# Mutations in a minibinder against hydrogenase maturation factor HypA

Target, bacterial HypA: MHELGVVIEVVKTVEKVAVEQQLTKIDTVILQIGELSSMIPRYVEQCYPAAVDGTILEGTNLKIEVLPGNALCKECNKVFNLIQNNSKCPHCGSNDFEIISGREFFIKEIVAY

Starting binder: QNFPKKFINIKKVDNDDDVVKKLNEQLKILLSDDEDGDVLDVSAKRIEDDGDATIVIVKNFKDPDNEEARKKYSDILSRLIRSQ

All structures and binding outcomes here were predicted by computer, not measured.

## Step 1: proline 4 to isoleucine, lysine 5 to isoleucine

In a loop of the starting binder, the first parent, Pro4 grazed the target's Ala112 and Tyr113, and Lys5 rested against Tyr113. These mutations were predicted to reduce binding sharply, and the parent was kept. No reliable pose emerged, so neither could be singled out.

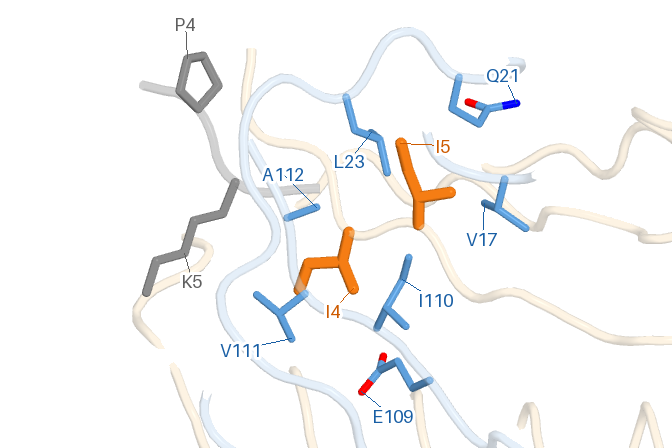
Isoleucines 4 and 5 near target Glu109 to Ala112, with the designs superposed, old side chains gray, new ones orange and target residues blue. Each close-up shows one of several predicted models, with close polar atoms joined by dashes; the description keeps to bonds found in a majority of the models.

## Step 2: lysine 6 to methionine, arginine 70 to lysine, serine 74 to threonine

Lys6, in the binder's first strand, touched the target's Leu23 and hydrogen-bonded to the backbones of Gln21 and Ala112. In the binder's second helix, Arg70 brushed target Val111 and Ser74 hydrogen-bonded to Glu109. Relative to the parent, the variant was expected to bind far worse, and it was dropped. Its placement was uncertain, though methionine could not have supplied lysine's side-chain hydrogen bond.

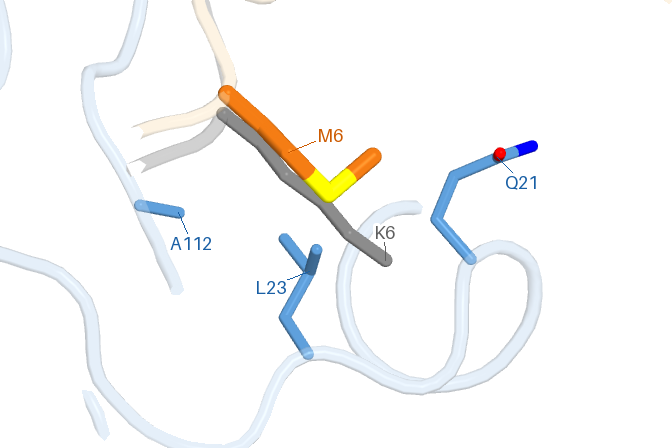
Lysine 6 to methionine beside target Gln21, Leu23 and Ala112.

## Step 3: lysine 59 to phenylalanine, isoleucine 81 to leucine

Lys59, in the binder's third strand, formed a salt bridge with the target's Glu109; Ile81 had no lasting contact. The mutations brought a steep decline in predicted binding and were discarded. Neither new residue held the target, and binder Ile10 lost its backbone bond to target Lys108. Phenylalanine offers a carboxylate no polar partner, which may have loosened the interface.

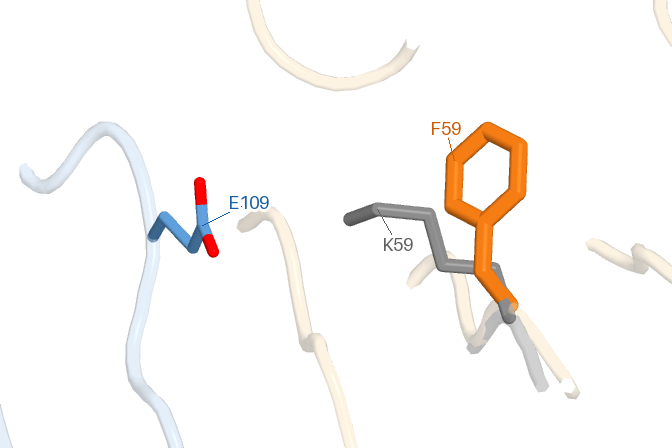
Lysine 59 to phenylalanine near target Glu109.

## Step 4: asparagine 9 to phenylalanine, serine 74 to leucine

The binder's Asn9 hydrogen-bonded to the target's Lys108 backbone and lay against Glu109, the partner of binder Ser74. Next to the parent, this variant was modelled to bind far worse and was set aside. No dependable pose was found. Surrounding a charged group with hydrophobic side chains was a plausible cost.

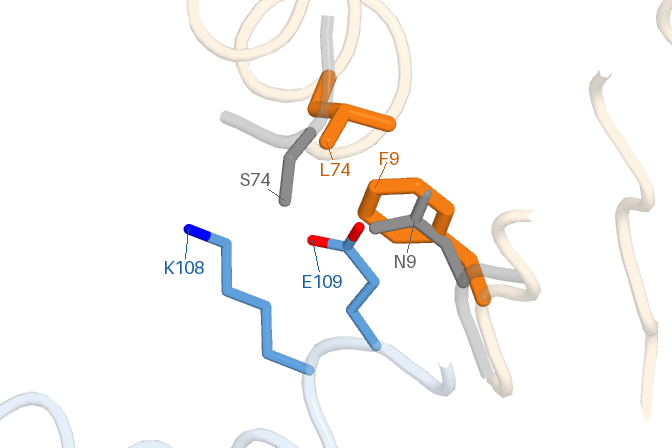
Asparagine 9 to phenylalanine and serine 74 to leucine near target Lys108 and Glu109.

## Step 5: lysine 5 to isoleucine, lysine 59 to phenylalanine

These binder lysines met the target's Tyr113 and Glu109, respectively. The calculation suggested much poorer binding, and the parent stood. The binder shifted, neither new residue made a steady contact, and its first strand lost packing against target Glu109, Ile110 and Val111. Both mutations had appeared in earlier losses, but neither was tested alone.

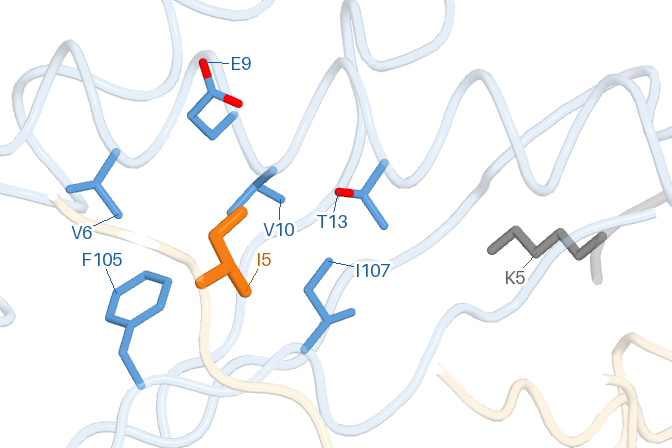
Lysine 5 to isoleucine, with the designs superposed and target Val6, Glu9, Val10, Thr13, Phe105 and Ile107 drawn.

## Step 6: lysine 5 to histidine, phenylalanine 7 to histidine, asparagine 60 to phenylalanine

The binder's Lys5 lay on target Tyr113 and Phe7 on Val111, while Asn60 had no steady partner. The variant was expected to be less able to bind and was not kept. His5 exchanged the Tyr113 contact for a backbone bond to Ala112, His7 retained Val111 and hydrogen-bonded to Glu109, and Phe60 stayed clear. The new bonds perhaps failed to repay weaker hydrophobic packing.

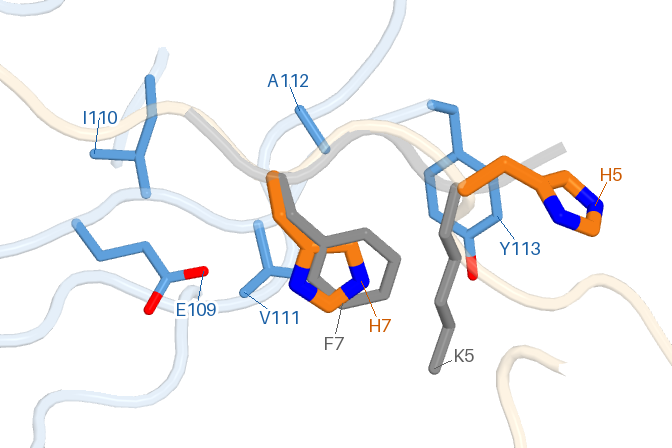
Histidines 5 and 7 along target Glu109 to Tyr113.

## Step 7: lysine 5 to phenylalanine, isoleucine 47 to valine

Binder Lys5 touched target Tyr113, and Ile47, in the second strand, covered Val17 and Glu20 of the target's helix. The mutations did not appreciably alter predicted binding, so the parent remained. Phe5 preserved the Tyr113 contact, and Val47 settled against Lys16 and Glu20. Both sites apparently accepted other means of packing, with gains and losses elsewhere perhaps balancing.

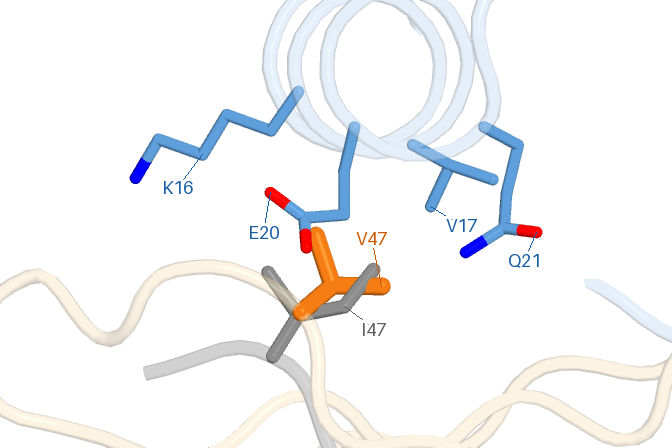
Isoleucine 47 to valine beside target Lys16, Val17, Glu20 and Gln21.

## Step 8: phenylalanine 3 to methionine, isoleucine 8 to leucine

Binder Phe3 leaned on target Tyr113. Ile8 nestled among the target's Val17, Leu23 and Ile110, pairing its backbone with Ile110. The variant was predicted to bind about as well as the parent, which was retained. Met3 only skimmed Tyr113, while Leu8 traded Val17 for Gln21 and kept the rest. An aliphatic side chain of equal size seemed sufficient here.

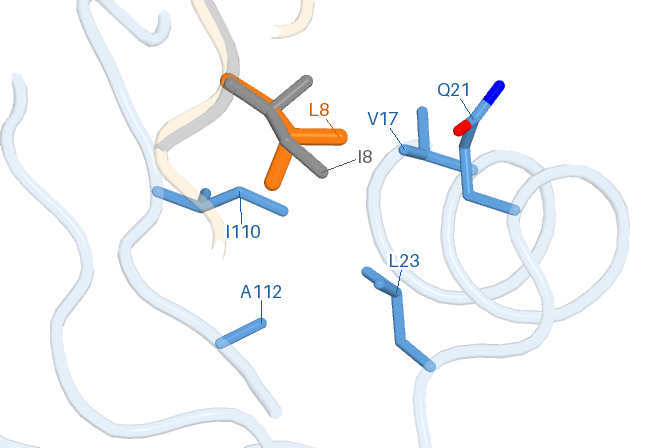
Isoleucine 8 to leucine among target Val17, Gln21, Leu23, Ile110 and Ala112.

## Step 9: isoleucine 8 to lysine, aspartate 49 to tryptophan, lysine 71 to tryptophan

Binder Ile8 occupied that hydrophobic patch, while Asp49 and Lys71 formed salt bridges with the target's Lys16 and Glu65, respectively. A large decline in predicted binding followed, and the variant was rejected. It had no trustworthy pose. Placing a charge among nonpolar residues and removing two ion pairs could each have contributed.

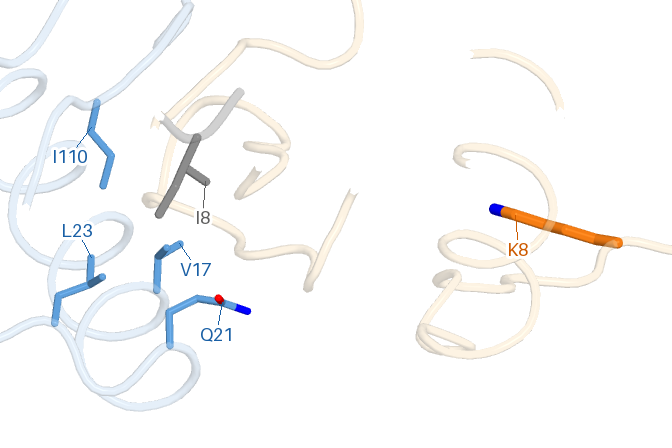
Isoleucine 8 to lysine near target Val17, Gln21, Leu23 and Ile110, with the designs superposed.

## Step 10: lysine 5 to isoleucine, phenylalanine 7 to leucine, serine 78 to arginine

These binder residues lay against the target's Tyr113, Val111 and Lys108, respectively. The variant was computed to bind far worse than the parent and was abandoned. It could not be placed with confidence. Arg78 might have repelled Lys108, although isoleucine 5 had now accompanied a large loss each time it appeared.

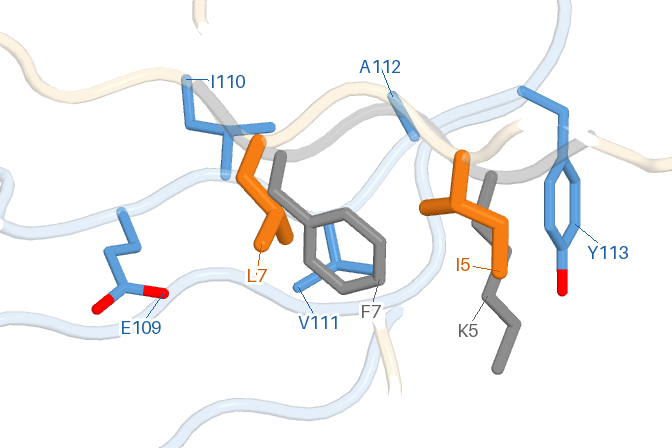
Lysine 5 to isoleucine and phenylalanine 7 to leucine along target Glu109 to Tyr113.

## Step 11: isoleucine 10 to valine, valine 56 to isoleucine, phenylalanine 61 to methionine

Binder Ile10 touched target Ile107 and Ile110 and paired with the Lys108 backbone. Val56, in the binder's third strand, met target Val17; Phe61 had no steady contact. Modelling suggested better binding, and this variant became the parent. Val10 kept both packing partners without the backbone bond, Ile56 reached Gln21, and Met61 stayed off the target. Binder Phe7 and Arg70 gained packing and a salt bridge, respectively, with target Glu109. A subtle reseating may have helped, but no single mutation could be credited.

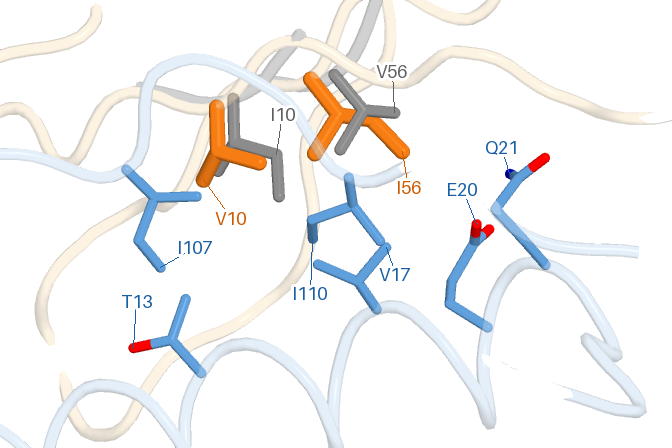
Isoleucine 10 to valine and valine 56 to isoleucine near target Thr13, Val17, Glu20, Gln21, Ile107 and Ile110.

## Step 12: isoleucine 8 to leucine, arginine 70 to tyrosine

Binder Ile8 now touched target Val17 and Leu23, still pairing with Ile110. Arg70 bridged to the target's Glu109 and lay near its Lys63. The variant was predicted to be much less able to bind and was dropped. No convincing pose remained. Leucine 8 had been tolerated earlier, so suspicion fell on losing the arginine, although the parent had also changed.

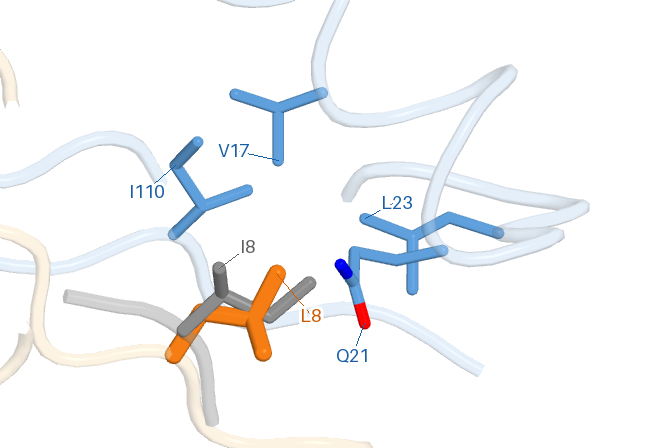
Isoleucine 8 to leucine beside target Val17, Gln21, Leu23 and Ile110.

## Step 13: glutamine 1 to tyrosine, valine 10 to tryptophan

The binder's Gln1 lay against target Tyr113 and hydrogen-bonded to it, while Val10 touched Ile107 and Ile110. These mutations greatly reduced predicted binding and were not carried forward. The pose was unresolved, but tryptophan may have been too bulky for a site that accepted isoleucine and valine.

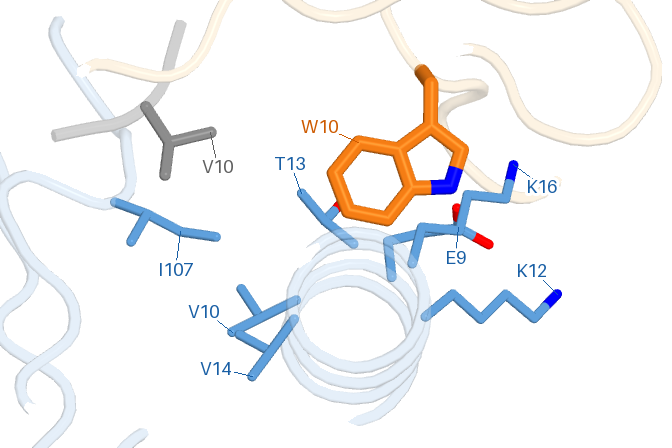
Valine 10 to tryptophan near target Val10, Thr13, Val14 and Ile107, with the designs superposed.

## Step 14: phenylalanine 3 to proline, asparagine 60 to glutamine

In this parent, binder Phe3 only grazed target Tyr113, and Asn60 had no steady partner. The variant was predicted to bind better, and it became the new parent. Pro3 sat against Tyr113, while Gln60 remained out of contact. Proline packs well on aromatic rings and may have stiffened the loop, though a contribution from Gln60 could not be excluded.

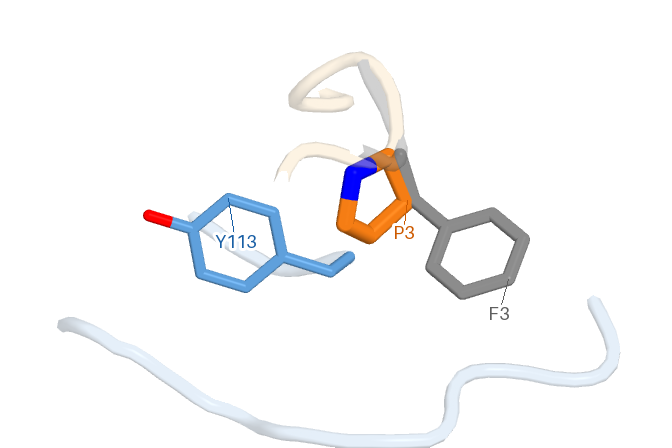
Phenylalanine 3 to proline beside target Tyr113.

## Step 15: lysine 6 to leucine, lysine 59 to tyrosine

Binder Lys6 bonded to the target's Gln21 and Ala112 backbones, and Lys59 paired with Glu109. The mutations produced no real shift in predicted binding, and the parent was kept. Leu6 retained only the Ala112 bond, while Tyr59 hydrogen-bonded to Glu109. The contrast with the phenylalanine variants suggested that position 59 needed a hydrogen-bond donor more than a charge.

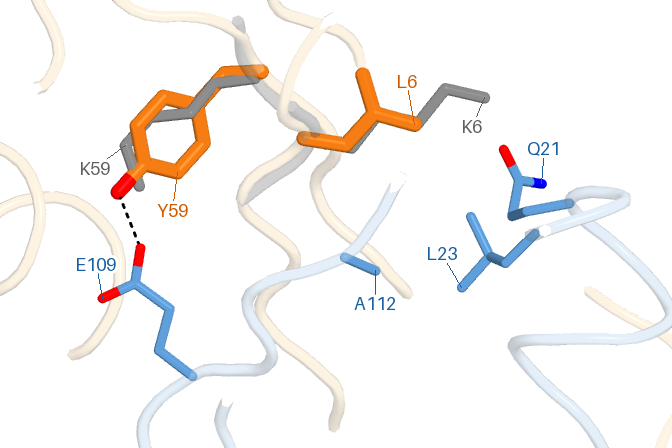
Lysine 6 to leucine and lysine 59 to tyrosine near target Gln21, Leu23, Glu109 and Ala112.

## Step 16: lysine 6 to tryptophan, isoleucine 47 to arginine

Binder Lys6 held the same two backbone partners, and Ile47 covered target Val17 and Glu20. The variant was modelled to bind far worse than the parent and was discarded. Arg47 kept Val17 and formed a salt bridge with Glu20, but Trp6 lost both hydrogen bonds and binder Pro3 left target Tyr113. Since leucine had preserved the Ala112 bond, the larger indole may have disturbed strand pairing.

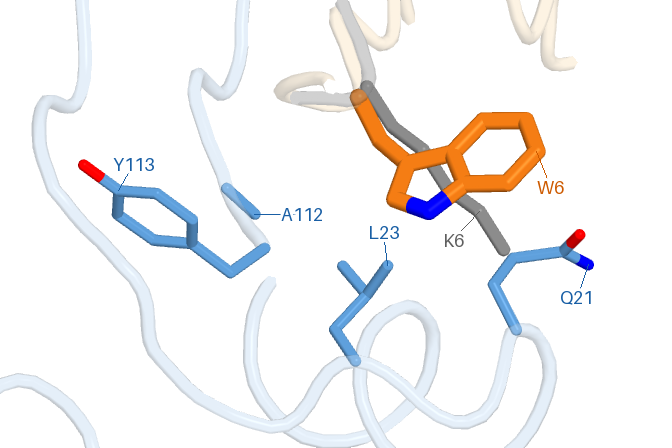
Lysine 6 to tryptophan near target Gln21, Leu23, Ala112 and Tyr113.

## Step 17: isoleucine 8 to glycine, arginine 82 to leucine

Binder Ile8 touched target Val17 and Leu23 and paired with Ile110; Arg82, in the second helix, lay on target Phe106. The calculation indicated much poorer binding, and the parent stood. The binder adopted a different pose, with Gly8 just brushing Phe106 and Leu82 making no steady contact. Glycine probably both emptied the hydrophobic patch and made the strand more flexible.

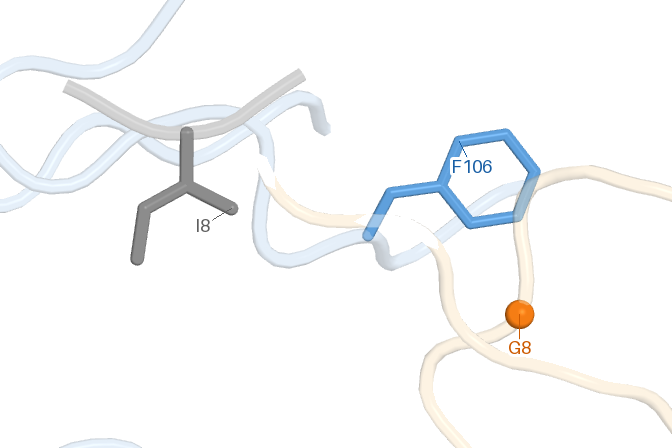
Isoleucine 8 to glycine near target Phe106, with the designs superposed.

## Step 18: lysine 6 to leucine, lysine 59 to tyrosine, leucine 77 to isoleucine

The binder's lysines engaged target Gln21, Ala112 and Glu109 as before, while Leu77 had no lasting contact. The variant was expected to be about as able to bind as the parent and was not adopted. Leu6 and Tyr59 repeated their earlier bonds, and Ile77 stayed off the target, so that added mutation appeared neutral.

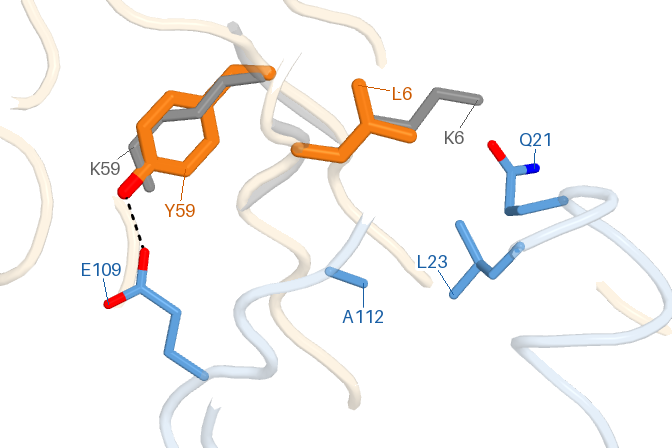
Lysine 6 to leucine and lysine 59 to tyrosine beside target Gln21, Leu23, Glu109 and Ala112.

## The resulting design

The best design came from step 14 and carried phenylalanine 3 to proline, isoleucine 10 to valine, valine 56 to isoleucine, asparagine 60 to glutamine and phenylalanine 61 to methionine. It was predicted to bind far better than the starting binder, with a confidently modelled interface.

Final binder: QNPPKKFINVKKVDNDDDVVKKLNEQLKILLSDDEDGDVLDVSAKRIEDDGDATIIIVKQMKDPDNEEARKKYSDILSRLIRSQ

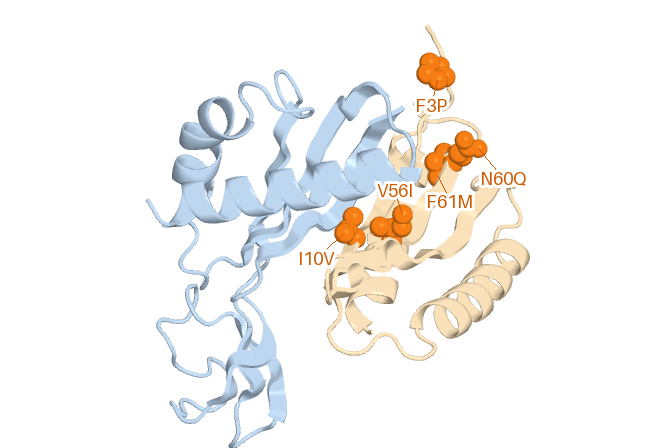
The whole final complex, with the target pale blue, the binder pale orange and side chains differing from the start as orange spheres.

## What the predictions favored for HypA

The predictions favored a binder strand running along the target's Lys108 to Ala112, with backbone pairing at binder positions 6 and 8. Position 8 suited a branched aliphatic residue facing target Val17 and Leu23, and position 10 suited valine or isoleucine. The best design set Phe7 on target Val111, Pro3 and Lys5 on Tyr113, and Ile47 and Ile56 against the target's helix.

Polar partners mattered around this core. Target Glu109 was best served by donors, namely lysine or tyrosine at binder position 59 and serine at 74. Binder Asp49, Lys71 and Asp75 complemented the target's Lys16, Glu65 and Lys108, respectively.

Because mutations came in groups, the warnings remained inferences. The predictions disfavored charge or glycine at binder position 8, tryptophan at 6 or 10, isoleucine at 5, replacing Arg70, and purely hydrophobic substitutes for the partners of target Glu109.